The surface this nanobody covers on its target, an HK97 gp10 family phage protein, includes the edge of a β-sheet, a short loop and the largely hydrophobic faces of neighboring helices. The nanobody's long CDR3 loop lies along the sheet edge like an extra strand. All structures and binding effects described here are computed, not measured.

Target sequence: MAKIKIGRLADEITSQLRKYSQVIADDVEQIMDDVTKEAVGRLKSKIQEVGLVQTGDYMRGWTRKRVPNGWVIHNKTEYRLAHLLEYGHATVDGGRVPGTPHIRPIEDWLEKEFEDRVEKAIKQ

Starting binder sequence: EVQLVESGGGVVQPGGSLRLSCAASGFTISLYDMYWYRQAAGIERELIASIFPDGSTEYVKSVKGRFTISRDNSENTMYLQMNSLRAEDTGLYYCAKNEYPAGGGIILQLKPELYWGQGTLVTVSS

Here is the predicted structure of the unmutated complex.
């Protein structure tokens, strides 16, 4: 998963926030809280949609964690498995198990939704 | 405990090459966004190259085409191959790790939280 936009996304939003008051900063904090909560729900729904539900513990392991300046959405017990399921992996005999995308679509949604809500908050 | 140990810095003439290494311990580098930063005297640290869990890479314009970031997952080590070095490339080079794994997760932060190595000095002098 290409994550080069974390820095670029942060740069764009940081530039806009430098131009605005503390009230806008509080709104951004609330937006981050809201969209990451929604993202966890959407991720669990996506897991069901793509057929990963048979590992019910995997779906239930998805949550979010408050961190400095934001949130992390993660599987609290199985983050290595999450990576392998998303991207696939090589087998010992030289074959490959293909990935089942379920995280990347939610990340794409989250990035766009966050930017949209922040833009609306700035324009108000 | 997480450790990042850079090595491979030194003195080189303009046009020369160096290969920096960042030996990681306490975590699996392929699950994290990993970075090279550099710091010239009197300037804040500058991001110059990134490598992500999926193996994709990104470079700032000033080094693109001259520097190559890579990693060896079996040795848990990241590299920076620096070619066609210029005097303005002189500085302290740091490897850095995102505090949280990006492999198998989603990070939404306004400013990333980074764990830093100690740095290795590169001097390009004619």
């Amino acid at each position: 998963m290409a994550k080069i936009k974390i820095g670029r996304l942060a740069d764009e939003i940081t530039s806009q926030l430098r131009k605005y008051s503390q009230v806008i900063a509080d709104d951004v904090e609330q937006i981050m809280d809201d969209v990451t909560k929604e993202a966890v729900g959407r991720l669990k729904s996506k897991i069901q949609e793509v057929g990963l539900v048979q590992t019910g513990d995997y779906m239930r392991g998805w949550t979010r964690k408050r961190v400095p300046n934001g949130w992390v959405i993660h599987n609290k017990t199985e983050y290595r498995l999450a990576h392998l399921l998303e991207y696939g992996h090589a087998t010992v005999d030289g074959g490959r198990v293909p990935g089942t995308p379920h995280i990347r679509p939610i990340e794409d949604w989250l990035e766009k939704e966050f930017e949209d809500r922040v833009e609306k908050a700035i324009k108000q | 405990e997480v450790q990042l140990v850079e090595s491979g810095g030194g003195v080189v003439q303009p046009g020369g090459s160096l290969r920096l290494s960042c030996a990681a311990s306490g975590f699996t580098i392929s699950l994290y966004d990993m970075y090279w930063y550099r710091q010239a005297a009197g300037i804040e640290r500058e991001l110059i190259a990134s490598i992500f869990p999926d193996g994709s890479t990104e470079y700032v314009k000033s080094v693109k085409g001259r520097f190559t970031i890579s990693r060896d997952n079996s040795e848990n080590t990241m590299y920076l191959q620096m070619n066609s070095l210029r005097a303005e490339d002189t500085g302290l080079y740091y490897c850095a790790k995102n505090e949280y794994p990006a492999g198998g997760g989603i990070i939404l932060q306004l400013k990333p939280e980074l764990y830093w190595g100690q740095g290795t000095l590169v001097t390009v002098s004619s």

Residues are numbered sequentially along each chain, not by an antibody scheme. Every substitution is in the binder, and each mutant is built from, and compared with, the best design so far.

The first mutant combines Y100H, G104A, I107R and Q109K in CDR3. Y100 rests on target V67 and V72, I107 on V72, and Q109 on V67 while hydrogen-bonding to the backbone of target P68. G104 grazes the region around target H83. The mutant shows greatly reduced predicted binding. It has no reliable placement on the target. Putting positive charges against valines may be costly, but no single substitution can be blamed.

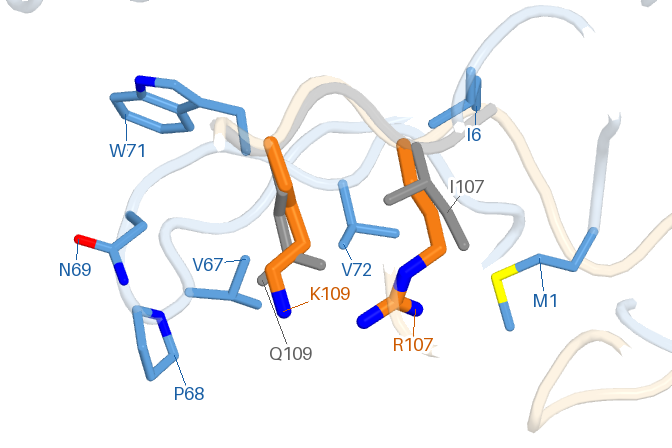
Q109K and I107R near target V67, P68 and V72, with old side chains in gray, new ones in orange and target residues in blue. Dashes in these pictures mark polar contacts in a single prediction; the text follows the consensus of the predictions, so the two can differ.

I107N changes only the isoleucine that lies against target V72. This mutant's predicted affinity decreases. The binder shifts, and the asparagine merely brushes target W71 and V72. Isoleucine is hydrophobic and favors an extended backbone, so it probably suits this stretch of sheet better than a polar residue does.

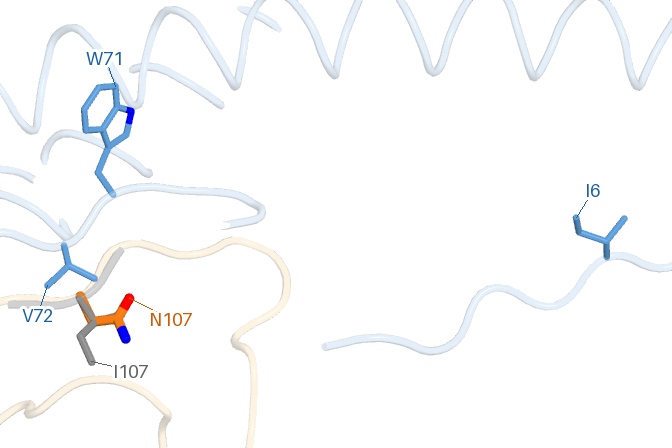
I107N beside target W71 and V72.

Next come E58I, G103F, G105P and L108Y together. E58, in CDR2, forms a salt bridge with target R8, and both glycines touch the target lightly. L108 sits in a pocket of target M32, T36, L110 and F114, its backbone hydrogen-bonded to that of target W71. After these substitutions, the predicted affinity is much lower. No dependable complex emerges to explain why, although both the lost glycine flexibility and a hydroxyl in the pocket could hurt.

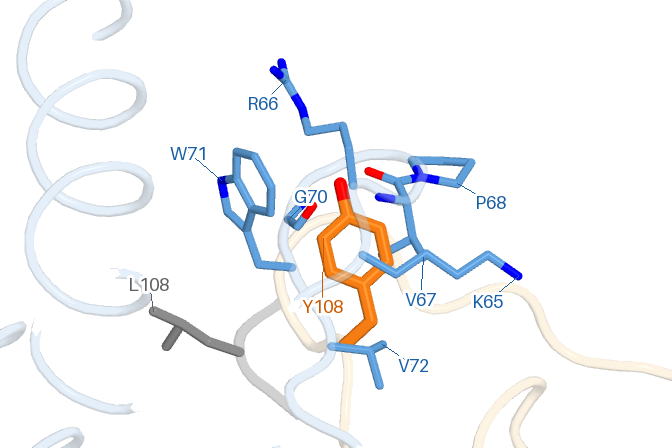
L108Y laid onto the earlier design's pose, with target V67, W71 and V72.

G105P alone replaces a glycine that skims target K3, W62, I73 and I103. The prediction is that it is a setback. Proline lightly touches target V72, I73, H74 and E107, but the binder moves, and its D54, Y100 and E113 lose contact with target Y87, V67 and P68, respectively. Proline's ring restricts the backbone, which may misalign the strand that follows.

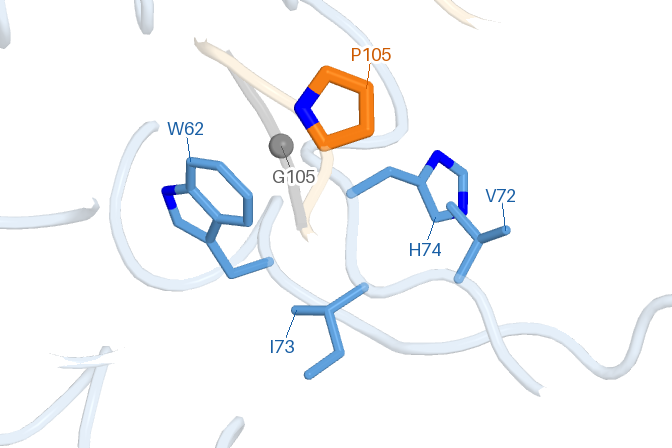
G105P near target W62, V72, I73 and H74.

L108N puts an amide in place of the leucine in the pocket around target M32 and F114. Built into the best design so far, it is predicted to loosen binding sharply. The binder can no longer be placed with confidence. Asparagine is close to leucine in size, so polarity is the likely problem: burying an amide strips away water that a greasy pocket cannot replace with hydrogen bonds.

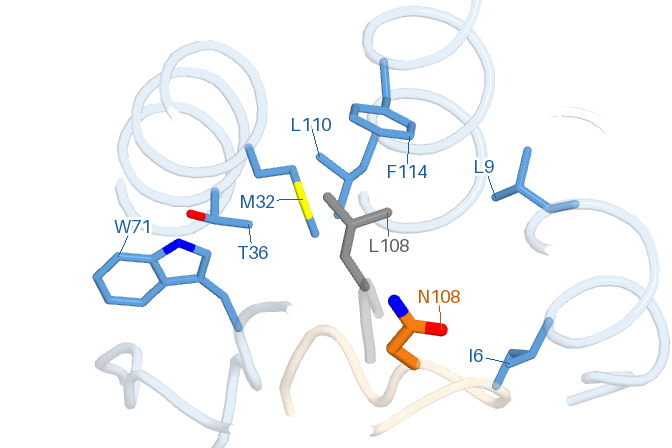
L108N laid onto the earlier design's pose, among target M32, T36, L110 and F114.

Q109L makes the opposite kind of exchange, at the glutamine that touches target V67 and bonds to the backbone of target P68. The mutant shows reduced binding in the prediction. Its position on the target is uncertain. Leucine's side chain cannot form a hydrogen bond, which suggests that hydrophobic contact is not enough beside this loop.

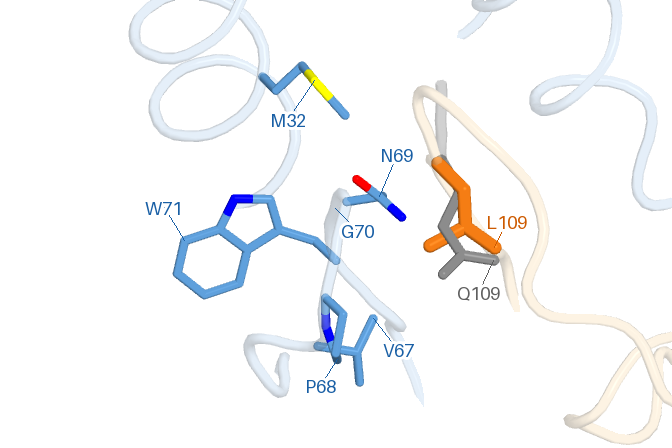
Q109L beside target V67, P68 and N69.

Q109S gives the same position, beside target V67 and P68, a short polar side chain. The computed affinity decreases. Serine bonds to the backbone of target N69 instead and leaves V67. Binder E113 moves from target P68 to V67 and N69, while binder D54 and L110 lose target Y87 and F114, respectively. Glutamine seems to offer both the reach and the polar tip that fit here.

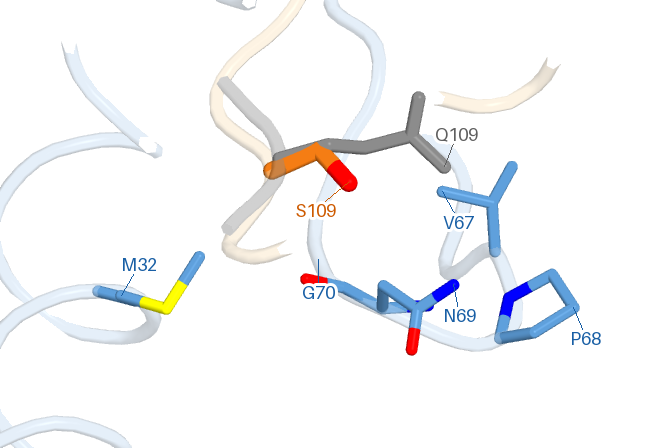
Q109S beside target V67, P68, N69 and G70.

A102S adds a hydroxyl to a CDR3 alanine that has no lasting contact with the target. After A102S, the predicted affinity is higher, and the substitution is carried forward. The serine only grazes target M1. Elsewhere, binder D33 gains a salt bridge with target K3, and binder E113 leaves target P68. The benefit may therefore be indirect, arising from how the loop sits.

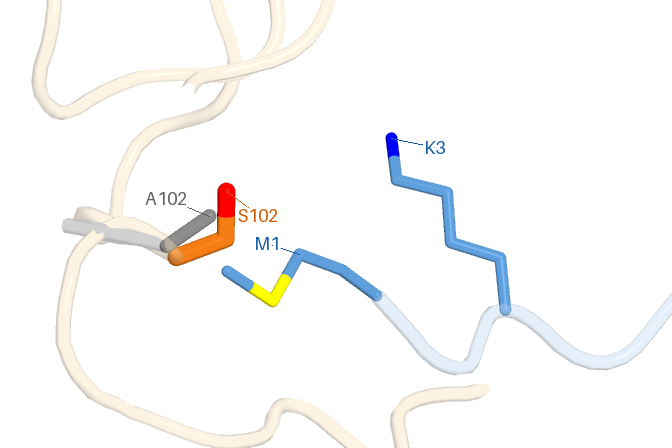
A102S near target M1 and K3.

The next mutant carries L31I, G104D, L108F and L110R. In the best design so far, L31 of CDR1 lies against target Y79 and H83, which G104 also skims. L108 occupies the hydrophobic pocket, and binder L110 touches target M32. The set is likely an improvement in modelled binding, and all four substitutions are kept.

The binder shifts, giving up the salt bridge between its D33 and target K3. I31 still touches target H83, and D104 makes light contacts nearby. F108 keeps the backbone bond to target W71 and now reaches target V35, as a larger ring filling the pocket might. R110 forms a salt bridge with target E29 while staying against M32, which fits arginine's combination of a charged tip and a hydrocarbon stem. Either could help, but the substitutions arrive together and cannot be credited separately.

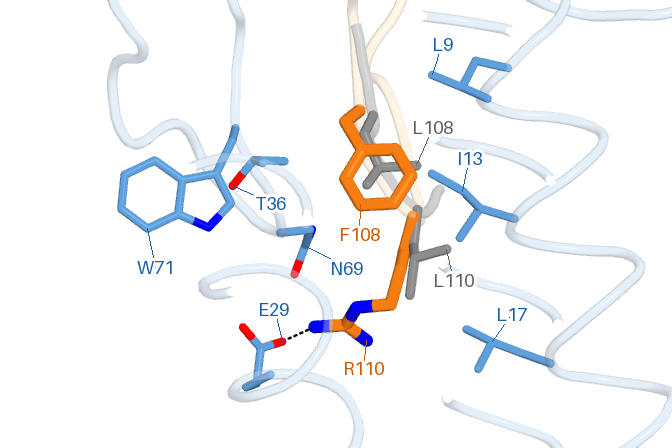
L108F and L110R with target E29, T36, N69 and W71.

Y100V shrinks the tyrosine that now spans target K65, V67 and V72. Introduced into the best design so far, it is expected to loosen binding greatly. Valine reaches only target V67, and the binder shifts. New contacts from binder D104, K111 and E113 do not make up the difference. A broad ring probably covers this face of the sheet in a way that a small branched side chain cannot.

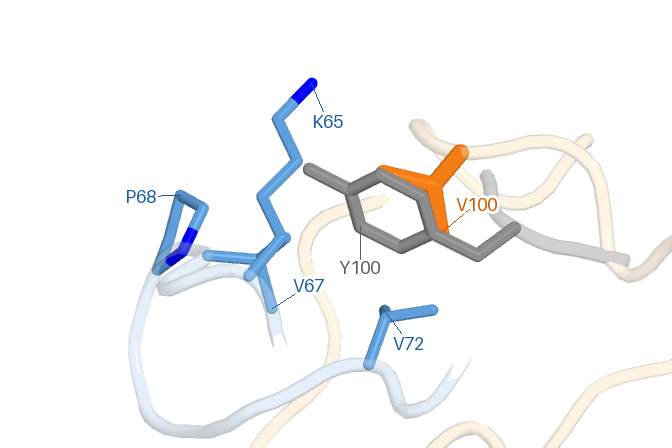
Y100V with target K65, V67 and V72.

E58S, Y59F, S102E and L114T are made together. By now E58 only brushes target K3 and I4, the backbone of S102 hydrogen-bonds to target R104, and Y59 and L114 make no persistent contact. The mutant shows much weaker predicted binding. No trustworthy bound arrangement is found, so the cause is unclear. A glutamate near a target arginine looks attractive on paper, but it does not rescue this combination.

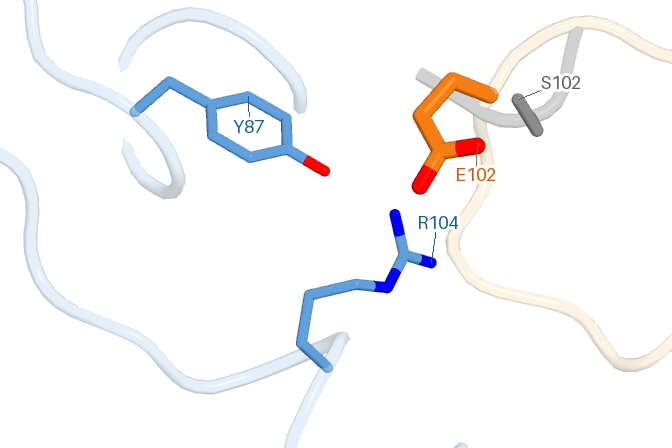
S102E laid onto the earlier design's pose, near target Y87 and R104.

F108L, Q109L, R110N and P112D rework the later part of CDR3. F108 fills the pocket, Q109 bonds to target P68, R110 pairs with target E29, and P112 has no regular partner. The mutant's predicted affinity falls steeply. In a shifted complex, L108 does not reach target V35, L109 touches target N69 and G70 without the hydrogen bond, and N110 lacks the salt bridge. Binder Y100 also loses target K65. The backbone bonds to target W71 and N69 survive, suggesting that backbone pairing needs support from the side chains.

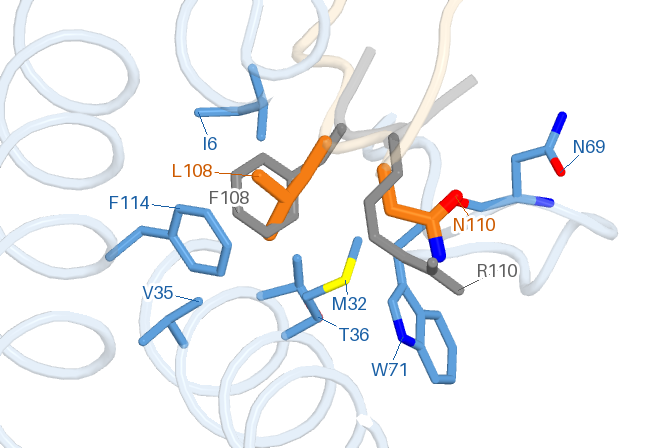
F108L and R110N with target M32, V35, N69 and F114.

Y35V, Y59I, S102M and P112A form the next mutant. Of the residues replaced, only S102 engages the target steadily, through its backbone bond to target R104. After these substitutions, the computed affinity is far lower. That bond is gone, although M102 meets target Y87, V35 meets target I6, and other contacts appear. Added contacts need not mean a better design: the lost bond, or changes to residues that shape the binder itself, may outweigh them.

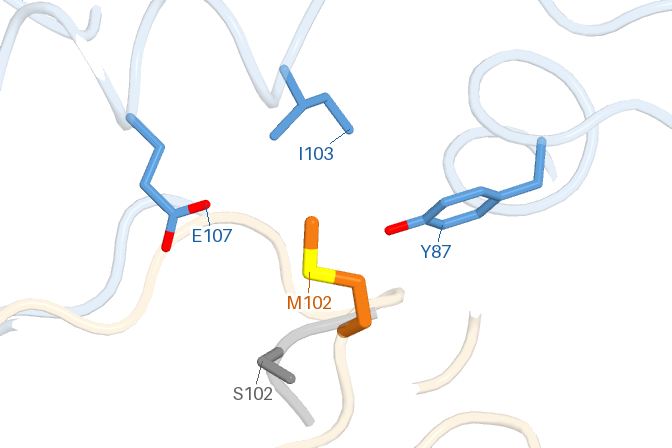
S102M near target Y87, I103 and E107.

S102A alone restores the starting alanine at the position that bonds to target R104. It is likely a major setback for predicted binding. Alanine holds no steady contact with the target. Since both residues have the same backbone groups, serine probably helps position the loop for that bond. Serine has now outperformed alanine in two different backgrounds.

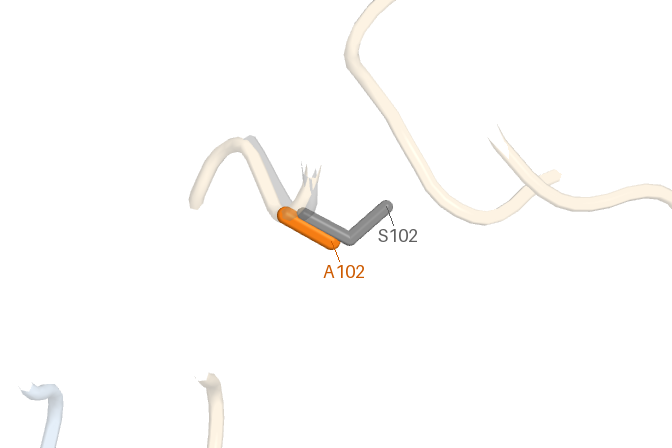
S102A, with no target residue close enough to be drawn.

Another mutant combines Y35F, Y59I, G103I and I106N. The tyrosines have no stable target contacts, and G103 skims target H83 and Y87. Binder I106 pairs its backbone with target I73 and nestles among target I73, I103, I106 and E107. Added to the best design so far, these substitutions are predicted to loosen binding severely. The complex is too uncertain to read contacts from. An amide in an isoleucine cluster is a plausible cause, as is crowding at binder position 103, but neither is tested alone.

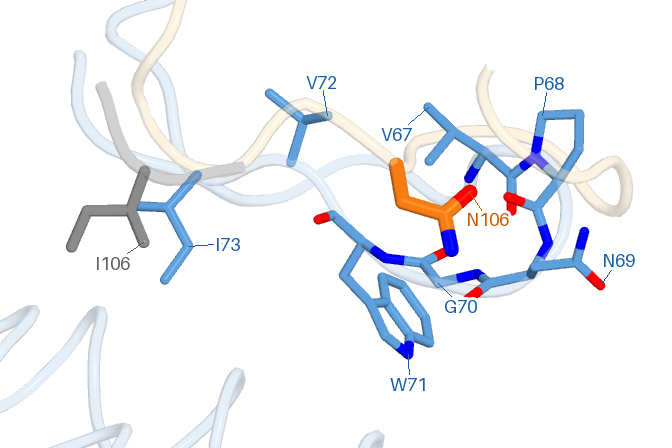
I106N laid onto the earlier design's pose, with target W71, V72 and I73.

D33T replaces a CDR1 aspartate that no longer has a steady partner on the target. The mutant shows reduced computed binding. Threonine finds no partner either, so the contacts do not explain the result.

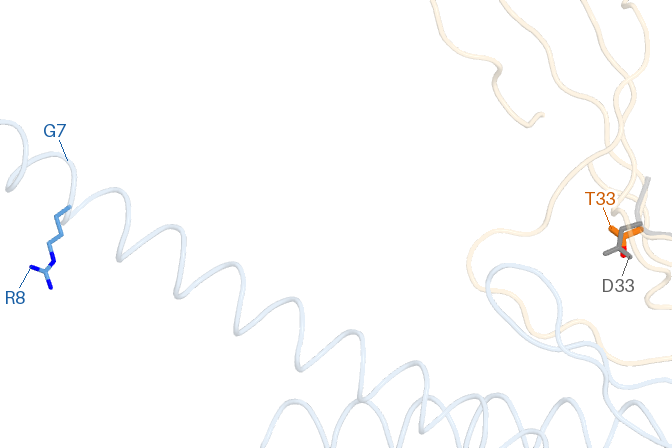
D33T with target G7 and R8.

E99K reverses the charge of a CDR3 residue that makes no lasting target contact. The predicted affinity increases, and the substitution is kept. Lysine also stays out of contact, but binder D104 gains a hydrogen bond to the backbone of target H83, and binder E113 settles against target P68. The effect is presumably indirect, through loop shape or overall charge.

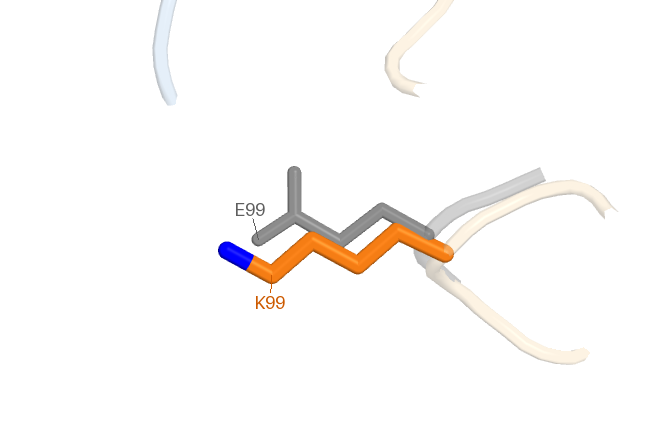
E99K, with no target residue near enough to be shown.

P112N replaces a CDR3 proline that likewise has no consistent contact with the target. After P112N, the predicted affinity is much lower. The binder has no well-defined position on the target. Proline's rigidity may hold the preceding residues in the shape they need for binding.

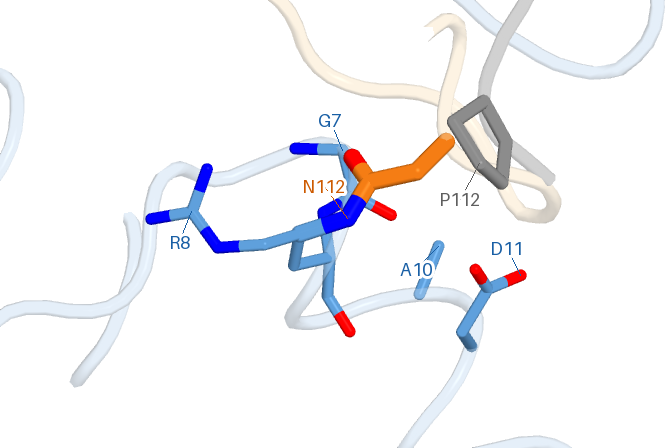
P112N with target G7, R8, A10 and D11.

The best design overall carries L31I, E99K, A102S, G104D, L108F and L110R. It is predicted to bind far better than the starting design, and its interface is modelled with confidence.

Final binder sequence: EVQLVESGGGVVQPGGSLRLSCAASGFTISIYDMYWYRQAAGIERELIASIFPDGSTEYVKSVKGRFTISRDNSENTMYLQMNSLRAEDTGLYYCAKNKYPSGDGIIFQRKPELYWGQGTLVTVSS

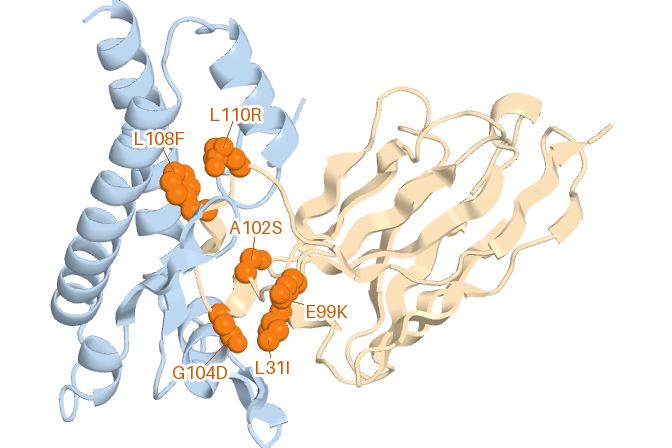
The whole final complex, with the target in pale blue, the binder in pale orange and the side chains that differ from the start as orange spheres.

Against this target, the predictions favor a CDR3 whose backbone at positions 106, 108 and 110 pairs with target I73, W71 and N69. Along that stretch they favor hydrophobic side chains: isoleucine at 106 in the target's isoleucine cluster, isoleucine at 107, and a large nonpolar residue such as phenylalanine at 108, between target M32, V35 and F114. Tyrosine at binder position 100 covers the sheet face at target K65, V67 and V72.

Around this core, the preferred binder residues are polar and matched to a partner: glutamine at 109 for the backbone of target P68, and serine at 102, whose backbone meets target R104. Arginine at 110 for target E29 and aspartate at 104 for target H83 also fit, though, like the phenylalanine, they gain only as part of a group. Binder D33, K99 and P112 are favored despite lacking steady contacts. The predictions argue against polar side chains at 107 or 108, a small one at 100, a shorter or nonpolar one at 109, and adding a proline at 105 or removing the one at 112.